# A nanobody against a LysR family transcriptional regulator

The nanobody covers a largely hydrophobic surface of a bacterial LysR family transcriptional regulator. That surface combines the N-terminus of the sequence shown, a short loop, and a helix whose aromatic side chains are flanked by charged and polar ones.

Target sequence: MELRHLKYFVTVAEELSFSRAAVRLDISQPTLSRQIKNLEDELNVVLFLRQSDGLILTEGGKFFLEQSKRYFTSQSCRRANPQGSLH

Starting nanobody (VHH): QVQLQESGGGVVGPGGSLRLACAFSGRTDDIWFVAWFRQTPGEERDFVAAIGMSDGSTSYGDFVEGRFTITRDNAKNTVNLQMNFLKPEDTADYYCAASVFITETRLRMYWGQGTQVTVSS

A model of the two together, with the target as the first chain:
Amino acid sequence: MELRHLKYFVTVAEELSFSRAAVRLDISQPTLSRQIKNLEDELNVVLFLRQSDGLILTEGGKFFLEQSKRYFTSQSCRRANPQGSLH
Amino acid sequence: QVQLQESGGGVVGPGGSLRLACAFSGRTDDIWFVAWFRQTPGEERDFVAAIGMSDGSTSYGDFVEGRFTITRDNAKNTVNLQMNFLKPEDTADYYCAASVFITETRLRMYWGQGTQVTVSS
């Protein structure tokens, strides 16, 4: 699993729509749907449920979203201060 | 590689308690999160609980309903699942899993062999 797959997941979770997320990511919806399915299979966790009124996150999906967002925030902080410029 | 070993399973009566442990060995420095899953024969694995290894954040499956608590002990390289008020429907094989950064851009999931929990009705 690559970190770009986490980005795909976060985008779908924010949009709660495969079609809107595909537009944001500039990829096809079938490609995005396949990548999310592959991620779910690798994690052995269902991340999304399709319901009659839309897409929702599972409890595992909510956890994975929080961990993914915290990971990306941590990466930004490290890149923002690689040379100790605050001193 | 990371290796996981579950322990603490057993047989209890309804309303009883068990404490599961997941011990890590090998290259444990890059564990992103640890999770517990459970499985009954012929079904997919259900998410039980997870803990982020850097920030200690926790999450639980809806069926847990406040009965289970996941904790970490970094000195012992373990994650524990305290299970209280057990019900017959909690009977399953319980697996721990670790998501590990094997490079800066690659993740891999490692699984234990499972520990059986049986709640006799």

Nothing here is measured: the structures are modelled, and every effect on binding is a computational judgement drawn from those models. Residues are numbered sequentially along each chain, not by an antibody scheme. Each variant is compared with its parent, the best design up to that point.

## The target helix and the loops around it

The first variant is G52→V in CDR2, where the glycine only grazes target F63 and Q67. It comes out ahead in the prediction and becomes the parent. Valine merely brushes Q67, while binder W111 gains contacts with target L43 and V45, and some packing is lost elsewhere. Local contacts explain little, though valine may stiffen the loop.

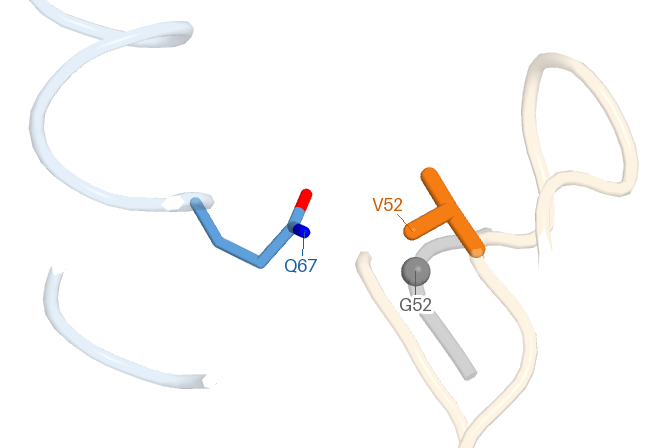
G52→V beside target Q67, with the old side chain in gray, the new one in orange and target residues in blue. In every panel, a dashed line is a polar contact in that particular model; the text counts only contacts that most of the models share.

The next combines D30→W and F33→W in CDR1 with F101→Y in CDR3. D30 skims target Q83, F33 lies against target F63 and F64, and F101 against target Y71 and Q83. Predicted affinity is much lower. W30 finds no stable partner, W33 adds target Q67, and Y101 trades Q83 for target L86. Binder R106 and L107 lose contacts near the target's N-terminus, so the added bulk may shift CDR3.

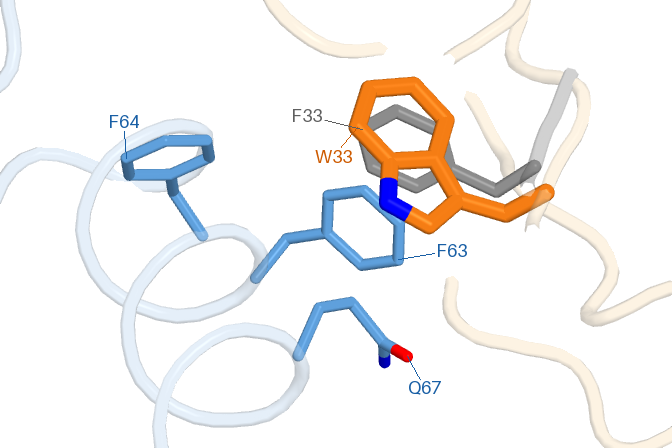
F33→W with target F63, F64 and Q67.

V52→H is paired with T105→D in CDR3. The valine brushes target Q67, and the threonine forms a main-chain hydrogen bond with target L3. This variant is predicted to bind better, and both mutations are kept. H52 hydrogen-bonds to Q67 and rests on target R70, D105 retains the main-chain bond, and binder D62 gains a salt bridge to target K62. Either mutation could account for the gain.

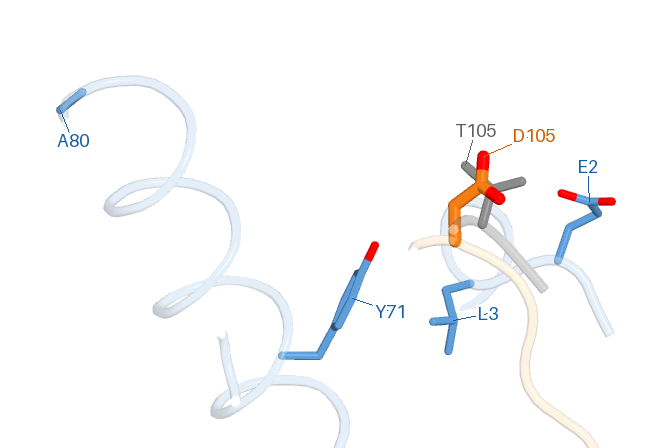
T105→D with target E2, L3, Y71 and A80.

F33→L and D105→L alter the ring touching target F63, F64 and Q67 and the aspartate bonded to the backbone of target L3. The pair is predicted to be very damaging. L105 keeps that bond and adds packing on L3, but L33 no longer reaches F64, and binder S59 and D62 lose contacts along the helix. Leucine may fit the target's phenylalanines less well than a ring does.

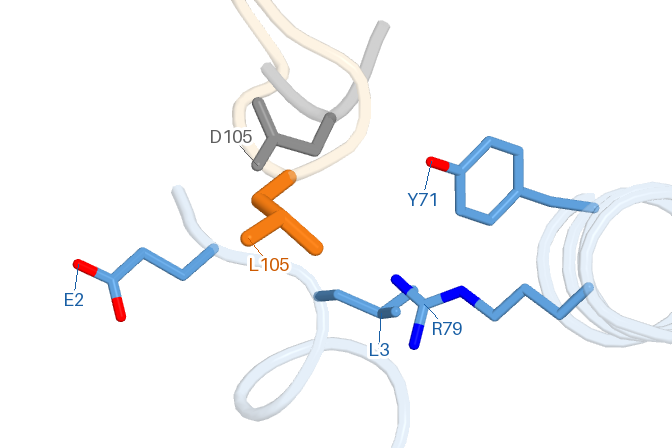
D105→L with target E2, L3, Y71 and R79.

W32→F shrinks a CDR1 side chain that lies across target Q67 and Y71. It falls behind in the prediction. Phenylalanine holds only Y71, and binder F101 and D105 both let go of target L3. The broad indole probably spans this site better and may support CDR3.

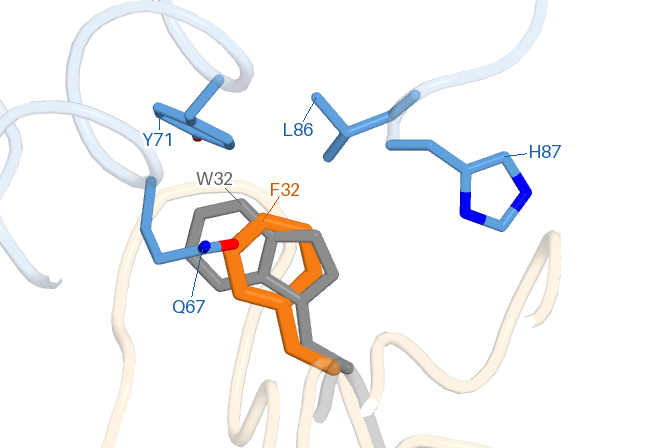
W32→F with target Q67, Y71, L86 and H87.

S59→L in CDR2 comes with R106→S in CDR3. The serine touches target F63, and the arginine lies against target E2 in a salt bridge. Predicted affinity is lower. L59 adds target E66, but S106 only grazes target M1 and L3, and binder W111 loses its contacts with target L43 and N44. Removing the charge pair may contribute, although neither mutation is tested alone.

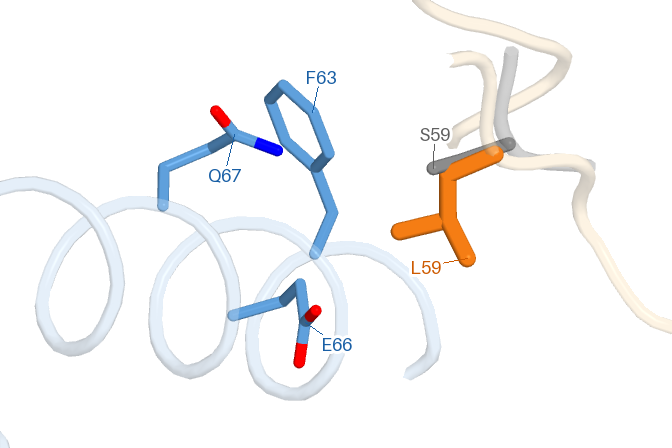
S59→L with target F63, E66 and Q67.

## CDR3 and the target's N-terminus

D30→G, S99→L and I102→L change CDR1 and CDR3 residues that have no lasting contact with the target. The combination is predicted to be advantageous and becomes the parent. G30 and L102 still have no steady partner, whereas L99 settles against target M1 and F64. Binder W32 also reaches target L6, though H52 loses its bond to target Q67. Filling hydrophobic space at 99 is a plausible explanation, but the three effects cannot be separated.

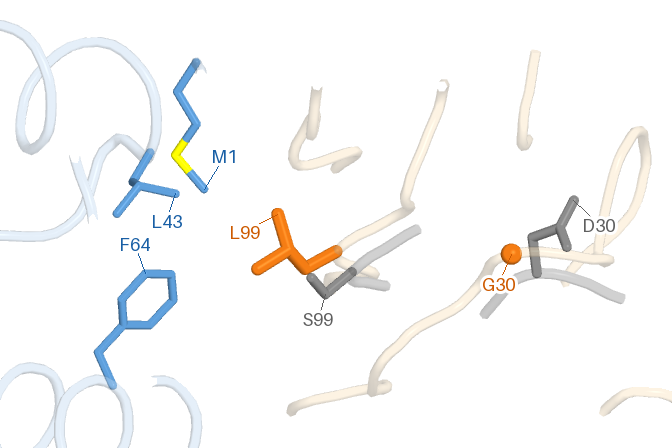
S99→L and D30→G, with target M1, L43 and F64.

L107→Y replaces a CDR3 leucine that nestles against target M1 and L3 and shares a main-chain hydrogen bond with M1. The variant is predicted to bind much worse. Tyrosine keeps these contacts and adds target L6, yet binder L99 loses M1. The site seems sensitive to shape, and a hydroxyl may be poorly satisfied among these nonpolar groups.

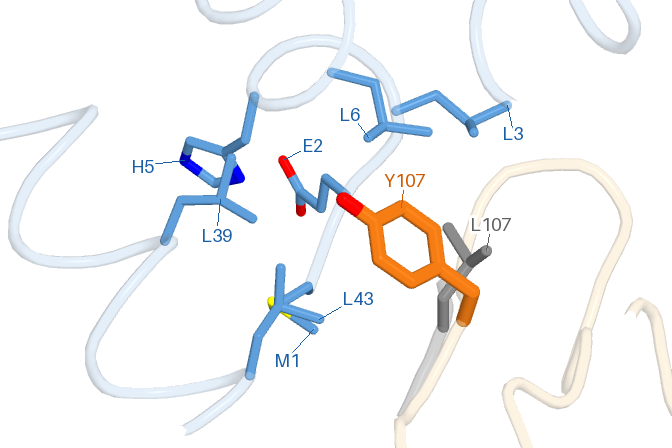
L107→Y with target M1, E2, L3, H5, L6, L39 and L43.

## CDR2 and the polar side of the helix

S57→R lengthens a CDR2 residue that hydrogen-bonds to target R70. The mutation is predicted to be tolerated, with no real gain, so the parent stays. Arginine bonds to target Q67 and lies along R70, while binder H52 and S59 lose their contacts with target R70 and E66, respectively. These losses and the neighbouring positive charges may cancel the new contacts.

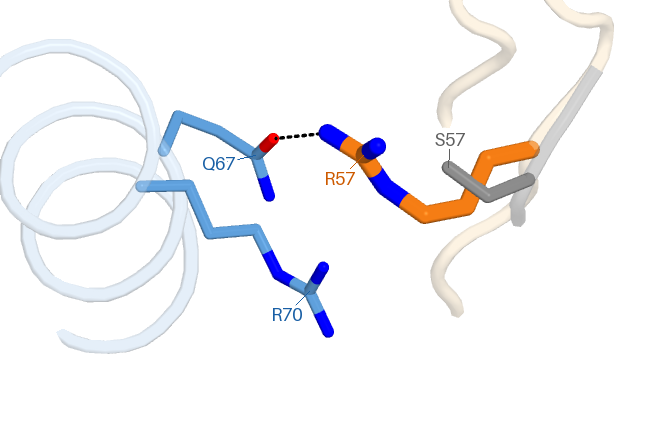
S57→R with target Q67 and R70.

F33→Y, S59→I and L99→I arrive together. F33 contacts target F63, F64 and Q67, S59 touches F63 and bonds to target E66, and L99 contacts target M1 and F64. The variant comes out behind in the prediction. Y33 gains a hydrogen bond to Q67 but leaves F64, I59 swaps the E66 bond for packing on Q67, and I99 exchanges M1 for F63. Any of these trades could carry the cost.

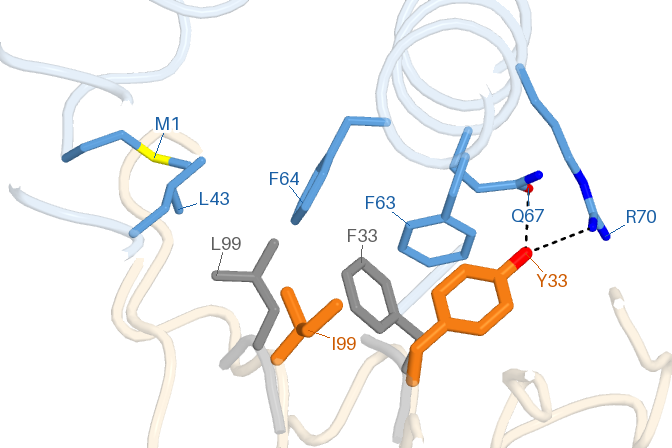
F33→Y and L99→I with target M1, L43, F63, F64, Q67 and R70.

H52→Y is combined with E104→F and R106→S. The histidine rests on target R70, while E104 skims target L3, Y71 and R78, and R106 now only skims target M1 and E2. Predicted affinity is far lower. Y52 still rests on R70, F104 and S106 make only glancing contact, and binder S59 loses its bond to target E66. Such modest contact changes do not explain so large a drop.

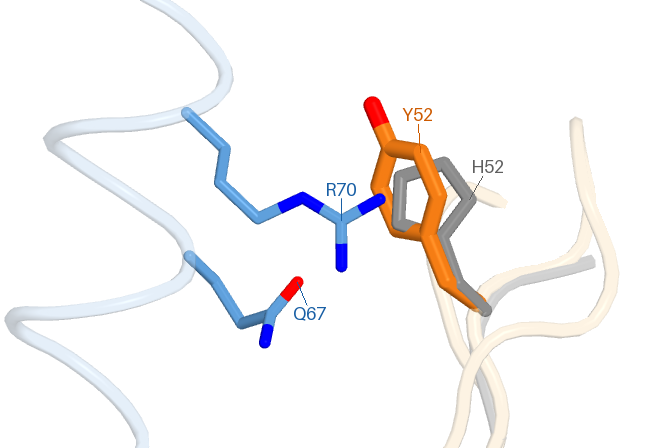
H52→Y with target Q67 and R70.

D55→Q removes the charge from a CDR2 residue salt-bridged to target R70. Predicted binding is about the same, and the parent is retained. Glutamine hydrogen-bonds to R70 instead, which suggests that a neutral polar partner is enough here.

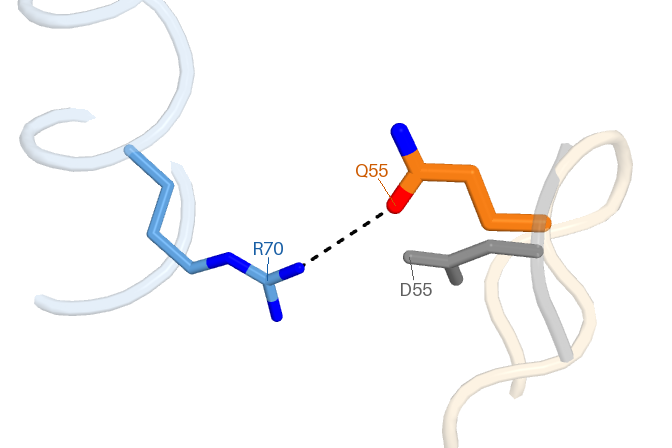
D55→Q with target R70.

## The hydrophobic centre and its rim

F33→Y is now paired with L107→I. The phenylalanine contacts target F63, F64 and Q67, and the leucine target M1 and L3. The prediction puts this variant far behind. Y33 again bonds to Q67 and leaves F64, while I107 keeps its hold on M1 but loses L3. Binder W32 and L99 also lose target L6 and M1, respectively, so looser hydrophobic packing is the likely cause.

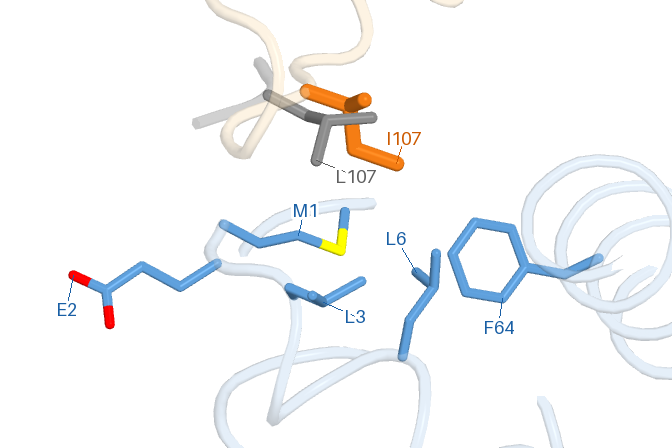
L107→I with target M1, E2, L3, L6 and F64.

Another variant brings together S59→N, F101→Y and R106→S. S59 meets target F63 and E66, F101 lies against target L3 and Y71, and R106 brushes target M1 and E2. It is predicted to bind much worse. N59 adds a hydrogen bond to target Q67 and S106 stays marginal, but Y101 loses L3, and binder W32 and F33 lose target L6 and F64, respectively. The extra polar contact apparently cannot offset the lost packing.

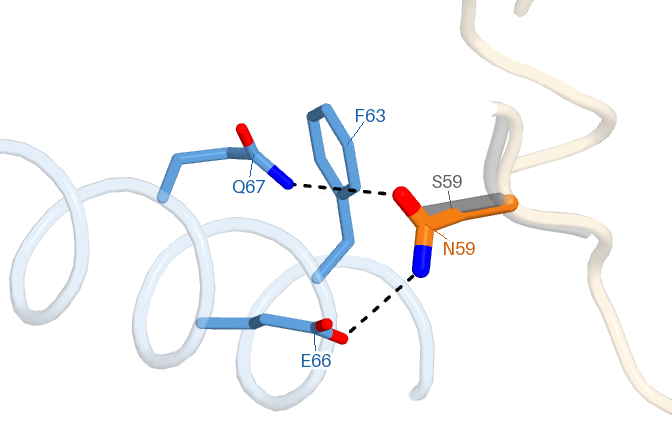
S59→N with target F63, E66 and Q67.

W32→T replaces the indole that spans target L6, Q67 and Y71. Predicted affinity is lower. Threonine touches and hydrogen-bonds to Y71 but reaches neither of the others. As with phenylalanine, a smaller side chain seems to cover too little of this site.

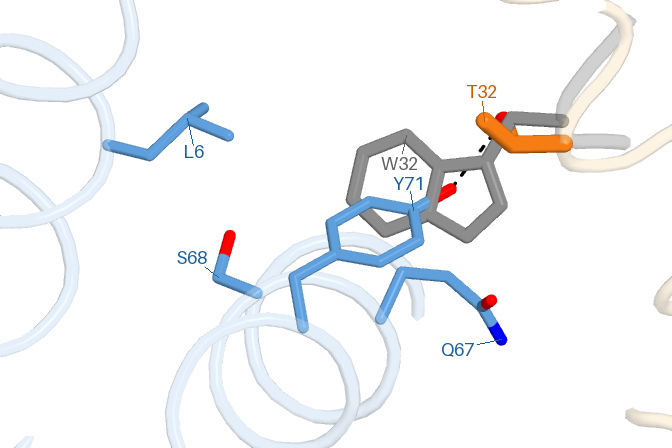
W32→T with target L6, Q67, S68 and Y71.

L107→F puts a ring where leucine contacts target M1 and L3. The mutation is predicted to be damaging. Phenylalanine keeps the main-chain bond to M1 and adds target E2 and L6, but binder L99 loses M1, as it does in the tyrosine and isoleucine variants. Leucine's shape may be what lets positions 99 and 107 share the methionine.

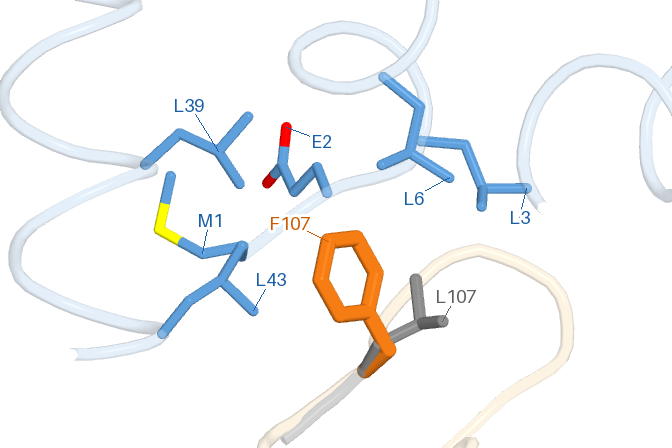
L107→F with target M1, E2, L3, L6, L39 and L43.

F101→P and R106→K change the ring lying on target L3 and Y71 and the arginine grazing target M1 and E2. This variant comes out behind in the prediction. K106 rests against E2, while P101 holds only Y71, and binder W32 and F33 lose target L6 and F64, respectively. Proline removes aromatic surface and restricts the backbone, which may disturb the surrounding packing.

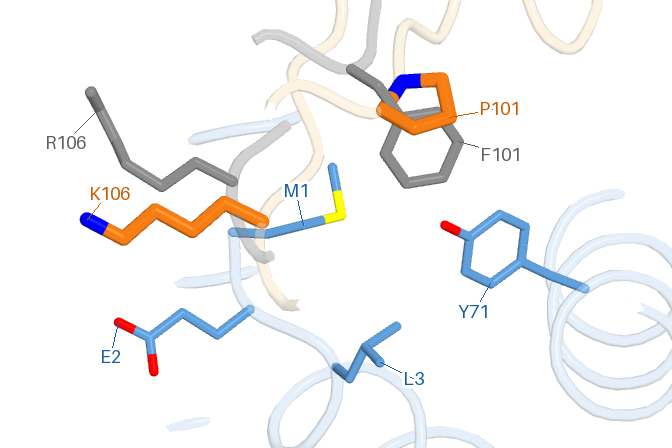
F101→P and R106→K with target M1, E2, L3 and Y71.

## The edges near target R70 and E2

H52→V restores valine in place of the histidine resting on target R70. It is predicted to bind better and becomes the parent. Valine only brushes target Q67 and several other contacts disappear, so contacts do not explain the gain. The result hints that T105→D drove the earlier improvement it shared with V52→H, although the background has changed since.

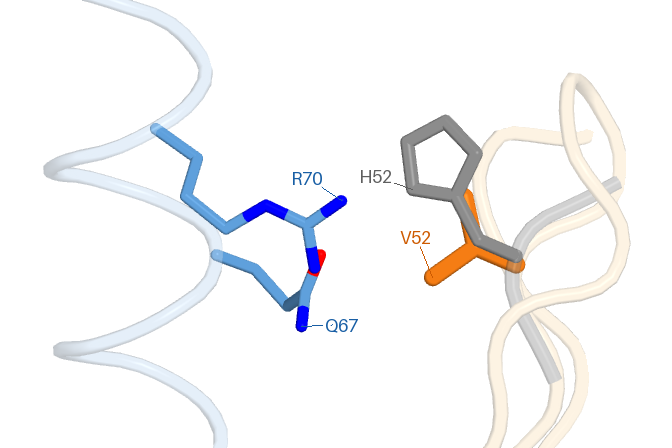
H52→V with target Q67 and R70.

R106→K is tested alone, at an arginine that lightly touches target M1 and E2. Predicted affinity is essentially unchanged, and the parent stays. Lysine makes the same faint contacts, while binder D55 loses its salt bridge to target R70. Either basic residue seems to serve, which points to proline as the likelier problem in the F101→P pairing.

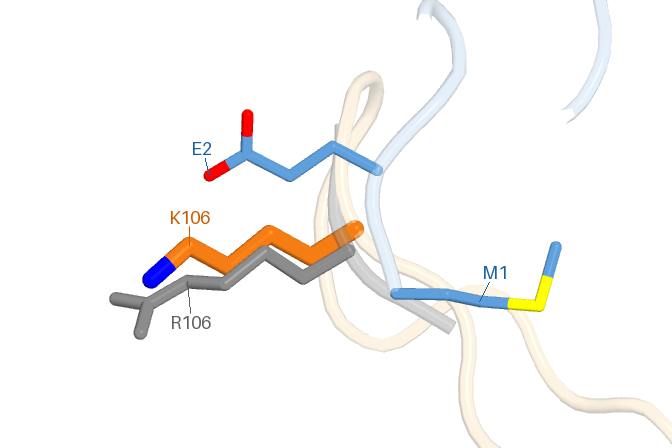
R106→K with target M1 and E2.

## The assembled interface

The best design overall carries D30→G, G52→V, S99→L, I102→L and T105→D. It is predicted to bind far better than the starting nanobody, and its interface is modelled with confidence.

Final nanobody: QVQLQESGGGVVGPGGSLRLACAFSGRTDGIWFVAWFRQTPGEERDFVAAIVMSDGSTSYGDFVEGRFTITRDNAKNTVNLQMNFLKPEDTADYYCAALVFLTEDRLRMYWGQGTQVTVSS

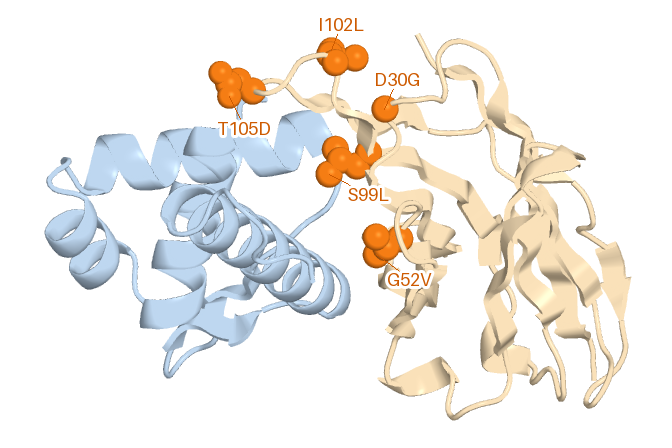
The whole final complex, with the target in pale blue, the binder in pale orange and the side chains that differ from the start as orange spheres.

## What the target wants from a binder

The predictions favor close hydrophobic coverage of the helix. Binder W32 spans target L6, Q67 and Y71, and smaller residues there fare worse. Binder F33 covers target F63 and F64, with F101 on target Y71 and L99 on F64. Every variant replacing one of these three falls behind, though always with other mutations present. Framework residues extend the contact in the final model: binder F47 lies on target F63, and binder F37 and W111 on target V45.

At the target's N-terminus, the predictions favor main-chain hydrogen bonds from binder D105 and L107 to target L3 and M1, with leucine as the side chain at 107. Around the rim, they prefer valine at binder 52, accept aspartate or glutamine at 55 and serine or arginine at 57, and allow arginine or lysine at 106.

They disfavor aromatic rings at binder 107 and trading hydrophobic packing for an extra hydrogen bond. Variants with serine at 106 or a replacement for S59 also do poorly, though neither change is isolated. Throughout, added contacts alone are an unreliable guide to predicted binding.